# Mutations at the interface of a nanobody and a Thermoprotei protein

Target, a dinitrogenase iron-molybdenum cofactor biosynthesis domain-containing protein from Thermoprotei: MSRYVRTLLPTYQPGGLKAKVYPHWRDSPTFTKVCLSKEGVRCVRSFKLASDELLVELIKREGVNYVIALSLSTRALELLTNLGVKVLTGKFSTVEEALRKFKEGKLFLLTLNKVRIGGLPLDP

Starting binder, a 126-residue nanobody (VHH): EVQLVESGGGLVQAGDSLRLSCTASGRSLDTATVAWFRQAPGKEREFVSVIVDVLGRRDYADSVRGRFSISADSAKNTVYLQMNSLKPEDTAVYYCAVDPGIIGPDHPRPDAYDHWGQGTQVTVSS

The nanobody meets the target through its three complementarity-determining regions (CDRs). CDR1 reaches target Arg3, while CDR2 spans Arg3 to Val5, Lys38 and the helix end at Phe102 to Gly105. CDR3 lies against target Tyr66, Phe102, Phe108 and Arg116. Numbering is sequential along each chain and follows no antibody scheme.

All structures and effects on binding are computed, and none has been tested by experiment. Each candidate is made from and compared with the working design, the best nanobody up to that point.

## The CDR1 edge

Serine 28 to threonine is predicted to be tolerated, with no clear change in rank. Binder Ser28 only grazes target Arg3, and threonine makes no lasting contact, so little appears to be at stake. Serine is retained.

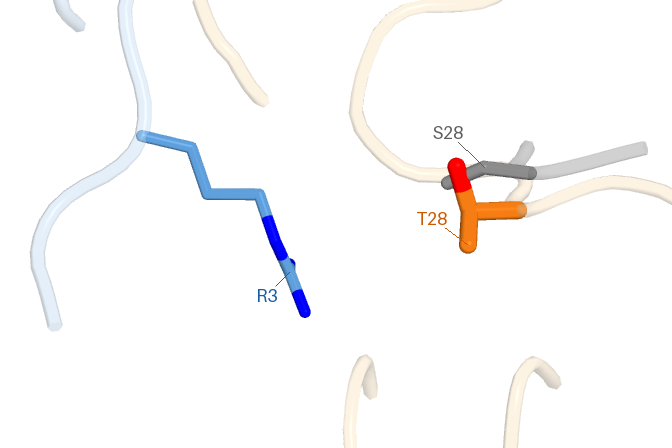
Serine 28 to threonine near target Arg3, with the old side chain in gray, the new in orange and the target in blue. Each close-up shows one of several predicted models, with close polar atoms joined by dashes; a bond that most other predictions lack is treated as absent in the text.

## CDR2 and CDR3 around the target helix

A candidate combining leucine 55 to isoleucine, glycine 101 to phenylalanine and glycine 104 to glutamine ranks far lower and is set aside. Binder Leu55 rests against target Phe102 and Lys103, while Gly101 brushes Tyr66 and Lys86, and Gly104 brushes Gly105 and Leu107. The candidate cannot be placed reliably on the target. Large side chains replacing glycines could crowd the interface, but no mutation is isolated.

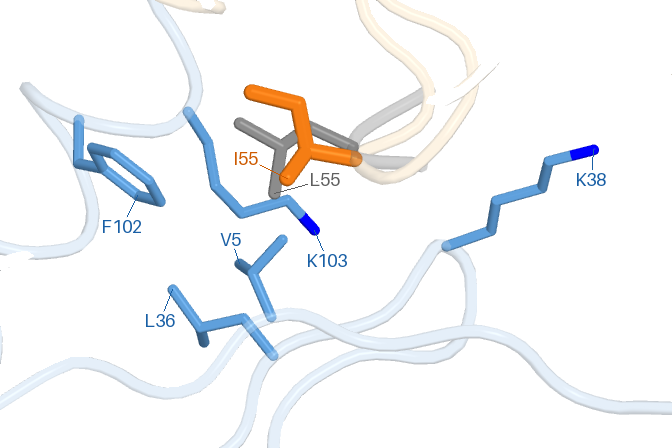
Leucine 55 to isoleucine, with target Val5, Leu36, Lys38, Phe102 and Lys103.

Together, aspartate 53 to glutamate, glycine 101 to valine and isoleucine 102 to leucine are strongly disfavored by the calculation. In the working design, Asp53 forms a salt bridge with target Lys38. Binder Ile102 lies against target Tyr66 and Phe102, and its backbone hydrogen-bonds to Tyr66. The candidate has no well-defined pose and is dropped. Altered branching at adjacent positions may fit this aromatic patch poorly.

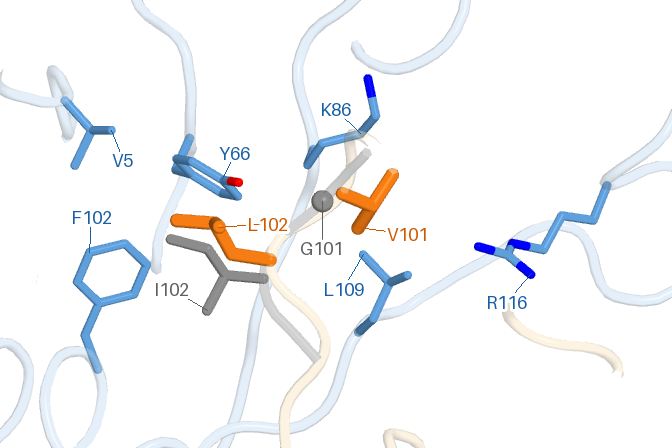
Isoleucine 102 to leucine and glycine 101 to valine, with target residues including Tyr66, Lys86 and Phe102.

Predicted affinity is much lower with aspartate 53 to asparagine, valine 54 to phenylalanine and glycine 56 to proline. Binder Val54 normally sits against target Arg3, Tyr4 and Val5 and shares a backbone hydrogen bond with Lys38. The mutations remove the charge facing Lys38, add bulk and constrain the loop, any of which might explain the uncertain placement. None is kept.

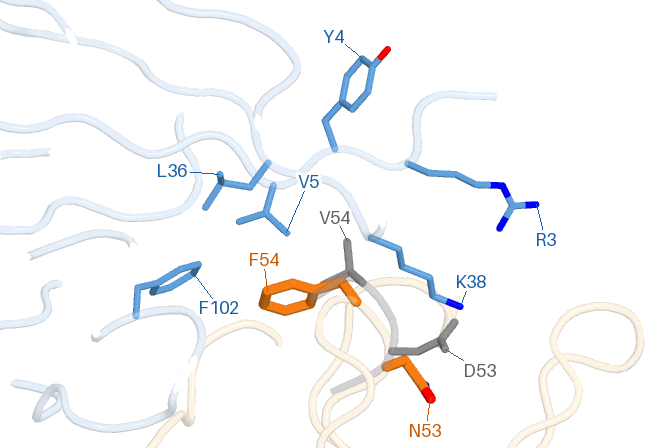
Valine 54 to phenylalanine and aspartate 53 to asparagine, with target residues including Arg3, Tyr4, Val5 and Lys38.

Arginine 57 to serine alone is predicted to weaken binding greatly. Binder Arg57 lies along target Glu104 and Gly105, whereas the serine candidate finds no reliable pose. Serine probably lacks the reach and positive charge that suit this helix end, and arginine stays.

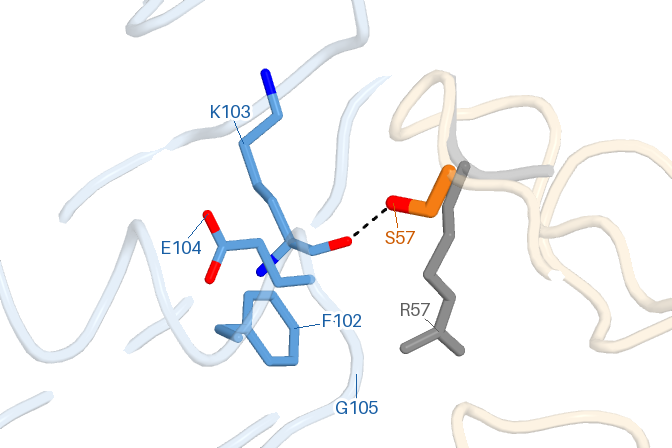
Arginine 57 to serine beside target Phe102, Lys103, Glu104 and Gly105.

The combination of aspartate 53 to tyrosine, proline 105 to isoleucine and aspartate 106 to tyrosine ranks far lower. The original residues contact target Lys38, Phe108 and Arg116, respectively, and their replacements cannot be positioned with confidence. Losing acidic groups near basic partners may matter, as may losing proline's rigidity. The working design is unchanged.

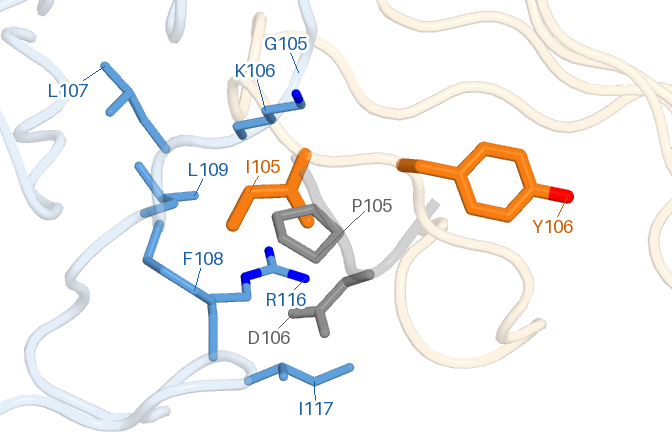
Proline 105 to isoleucine and aspartate 106 to tyrosine, laid onto the earlier design's pose near target Phe108, Leu109 and Arg116.

Glycine 56 to isoleucine is predicted to be highly damaging and is not adopted. Binder Gly56 makes only glancing contact with target Lys38, yet its replacement leaves the complex poorly defined. The loop may need a backbone conformation most accessible to glycine, or may lack room for a branched side chain.

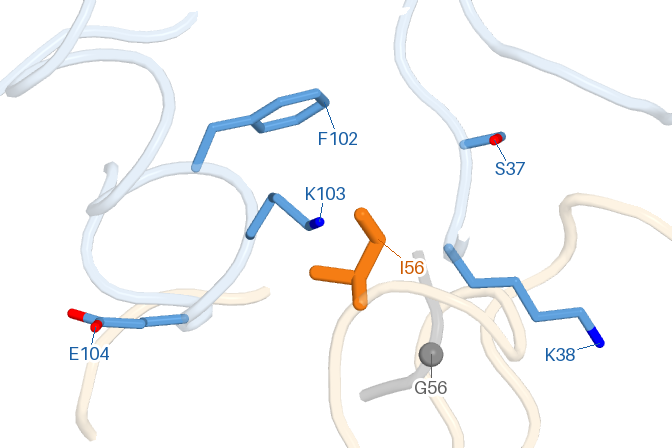
Glycine 56 to isoleucine, laid onto the earlier design's pose near target Ser37, Lys38 and Phe102 to Glu104.

The calculation strongly disfavors arginine 57 to leucine. No dependable arrangement replaces arginine's contacts with target Glu104 and Gly105. Taken with the serine result, this suggests that hydrophobic bulk cannot substitute for a long, charged hydrogen-bond donor. The starting nanobody remains the working design.

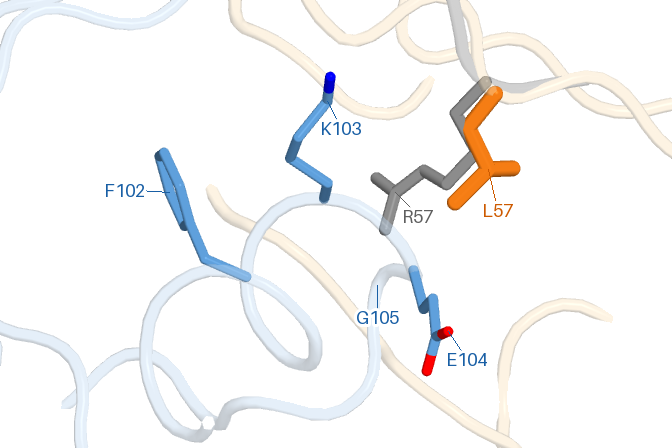
Arginine 57 to leucine, with target Phe102 to Gly105.

## Contacts with target Lys38, Lys86 and Leu109

A candidate carrying aspartate 53 to glutamate, aspartate 106 to glutamate and aspartate 111 to serine ranks higher and becomes the working design. Binder Glu53 preserves the salt bridge with target Lys38. Residue 106 leaves target Arg116 for a light contact with Leu109, and residue 111 has no persistent contact in either form.

Elsewhere, binder Arg57 gains hydrogen bonds to the backbone of target Phe102 and Lys103, while binder Asp30 loses its salt bridge with target Arg3. The benefit may come from this resettling of the interface and cannot be assigned to one mutation.

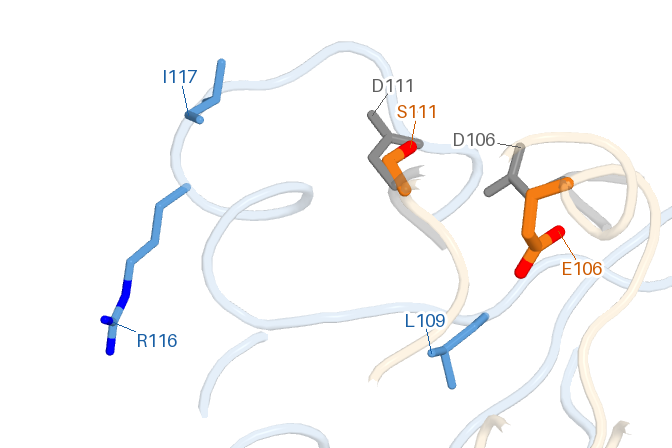
Aspartate 106 to glutamate and aspartate 111 to serine, with target Leu109, Arg116 and Ile117.

Glycine 101 to alanine is predicted to strengthen binding greatly and is carried forward. Where glycine only skimmed target Tyr66 and Lys86, alanine packs against Lys86 and Leu109. Binder Glu106 also gains a hydrogen bond to the Leu109 backbone. The added methyl group plausibly fills a small gap and steadies the loop. Valine and phenylalanine may have been too large here, although both came with other mutations.

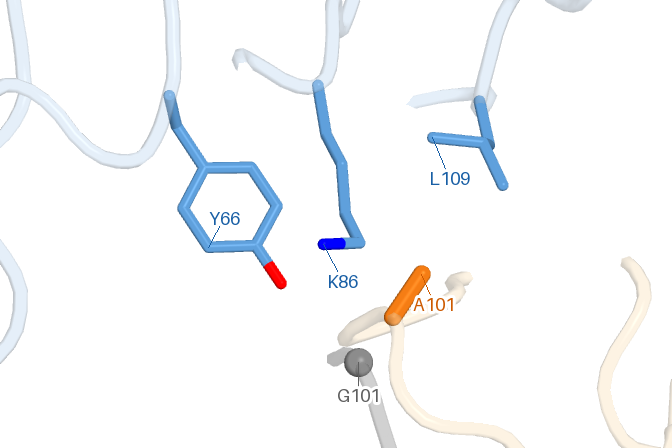
Glycine 101 to alanine among target Tyr66, Lys86 and Leu109.

## The CDR2 side chains

With arginine 57 to tyrosine, predicted affinity is far lower. Binder Arg57 now hydrogen-bonds to the backbone of target Phe102 and Lys103 and touches Gly105, while the tyrosine candidate has no trustworthy pose. Carbonyl groups exposed at a helix's C-terminal end suit a positively charged donor, which could explain why serine, leucine and tyrosine all fall short. Arginine is retained.

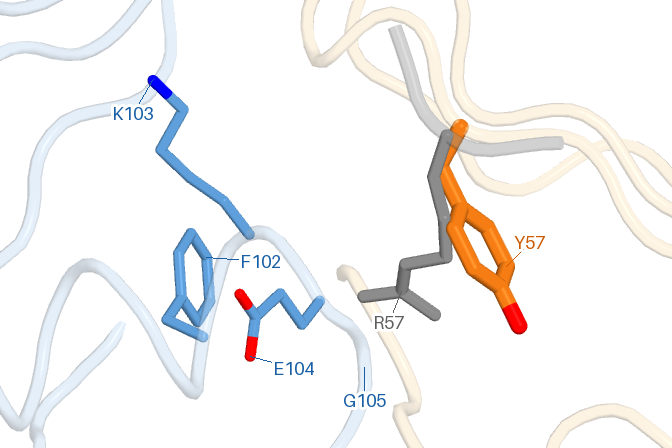
Arginine 57 to tyrosine beside target Phe102 to Gly105.

Reverting glutamate 53 to aspartate leaves the rank essentially unchanged. Both side chains form the salt bridge with target Lys38, so their length seems unimportant in this background. This also hints that the earlier gain owed little to position 53. The working design keeps glutamate.

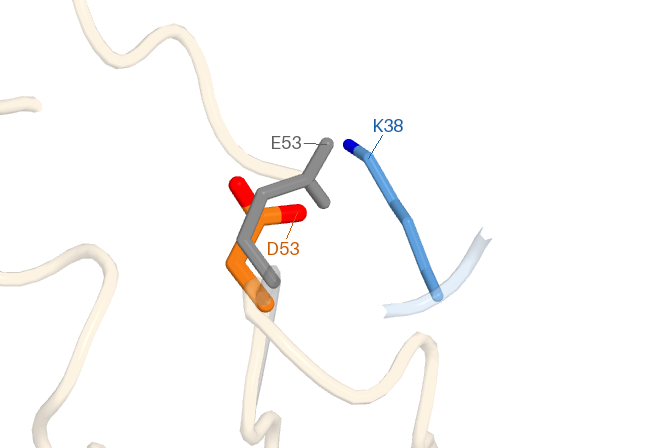
Glutamate 53 to aspartate, with target Lys38.

Valine 54 to alanine is strongly disfavored by the calculation and is discarded. Valine covers target Arg3, Tyr4 and Val5 while its main chain bonds to that of Lys38, but with alanine the placement becomes uncertain. Alanine could in principle make the same hydrogen bond, so the loss of side-chain packing is the likelier cause.

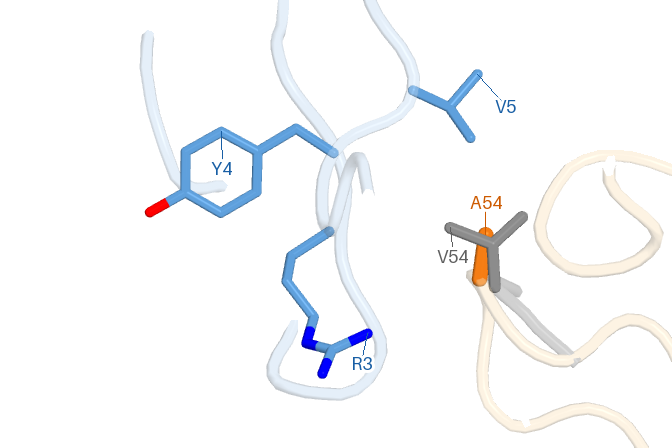
Valine 54 to alanine beside target Arg3, Tyr4 and Val5.

## The base of CDR3

Aspartate 99 to asparagine is predicted to be advantageous and joins the working design. Neither residue holds a steady contact with the target, so the contacts do not explain the gain. Removing a charge at nearly constant size might act indirectly on the loop.

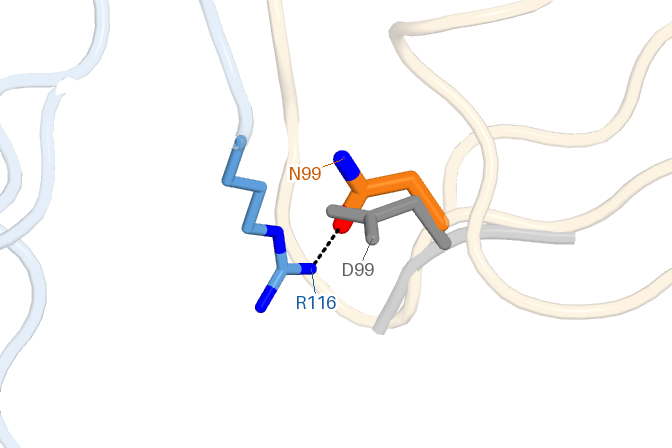
Aspartate 99 to asparagine, with target Arg116.

## The three loops and the target's N-terminal segment

Combining aspartate 30 to glutamate, leucine 55 to proline and isoleucine 103 to leucine gives a candidate that ranks far lower. Binder Glu30 engages target Arg3 more fully than aspartate did, and Pro55 keeps leucine's contacts with target Leu36, Phe102 and Lys103. Binder residue 103, however, trades its packing against target Leu109 for a slight touch on Gly105.

Binder Val54 loses its Arg3 contact and its backbone bond with Lys38, and Arg57 loses its bond to target Phe102. New contacts, from binder Thr31 and Ile102 to target Val5 and from Val54 to target Ser37, evidently do not compensate. Proline may distort CDR2, though its effect is not isolated. The candidate is set aside.

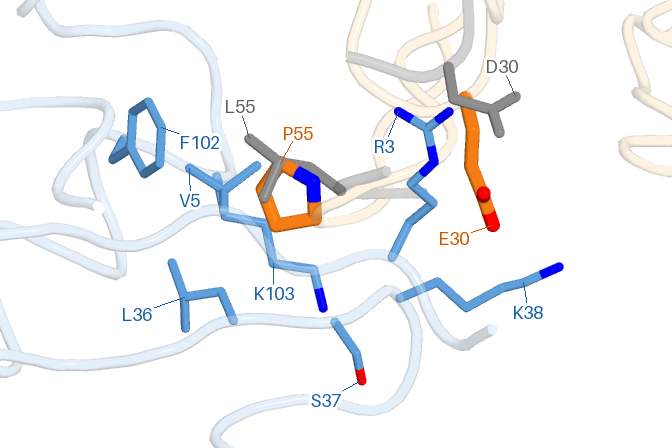
Leucine 55 to proline and aspartate 30 to glutamate, with target residues including Arg3, Leu36, Lys38, Phe102 and Lys103.

Serine 28 to methionine, valine 54 to isoleucine and glycine 104 to aspartate are jointly predicted to weaken binding sharply. In the working design, Ser28 now hydrogen-bonds to target Arg3, Val54 fits against target Arg3 to Val5, and Gly104 grazes target Gly105 and Leu107. The candidate yields no reliable pose and is not kept. The lost hydroxyl, added bulk or new charge could each contribute.

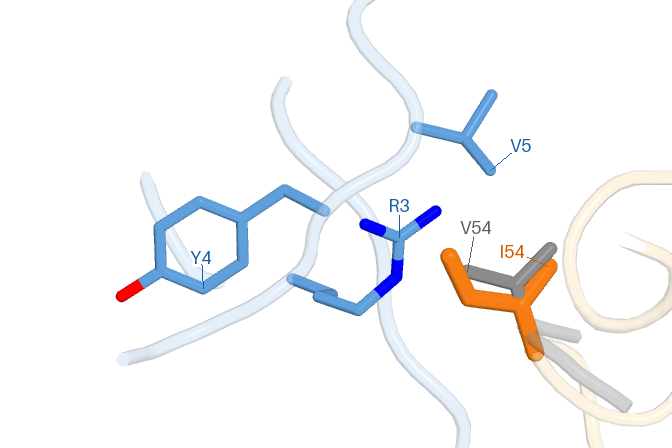
Valine 54 to isoleucine beside target Arg3, Tyr4 and Val5.

## The whole interface

The best design overall ranks far higher than the start and carries aspartate 53 to glutamate, aspartate 99 to asparagine, glycine 101 to alanine, aspartate 106 to glutamate and aspartate 111 to serine.

Final sequence: EVQLVESGGGLVQAGDSLRLSCTASGRSLDTATVAWFRQAPGKEREFVSVIVEVLGRRDYADSVRGRFSISADSAKNTVYLQMNSLKPEDTAVYYCAVNPAIIGPEHPRPSAYDHWGQGTQVTVSS

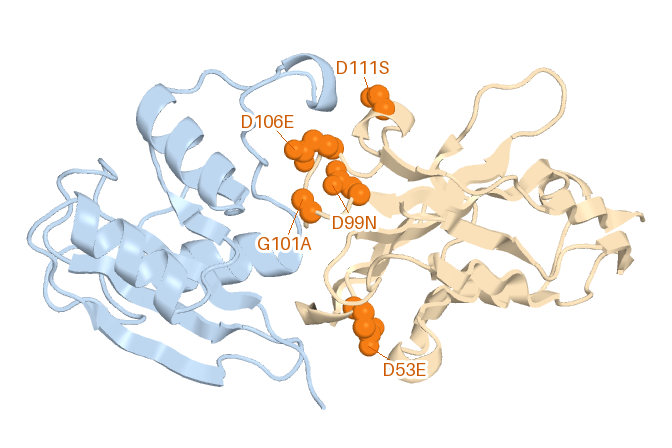
The final complex, with the target in pale blue, the binder in pale orange and side chains that differ from the start as orange spheres.

In CDR2, the predictions favor either acidic residue at 53 opposite target Lys38, valine at 54 against Arg3 to Val5, and arginine at 57 to bond with the helix end. Binder Leu55 supplies hydrophobic contact with target Leu36, Phe102 and Lys103. In CDR3, they favor a small alanine at 101 against target Lys86 and Leu109, and neutral asparagine over aspartate at 99. The binder's nonpolar Ile102, Ile103 and Pro105 cover target Tyr66, Phe102, Phe108 and Leu109, while Glu106 and Ser28 add hydrogen bonds.

The predictions argue against shrinking binder Val54, placing a bulky residue at Gly56, or replacing Arg57 with an uncharged side chain. Proline within CDR2 and large side chains at 101 or 104 also look unfavorable, though that evidence comes only from combined mutations.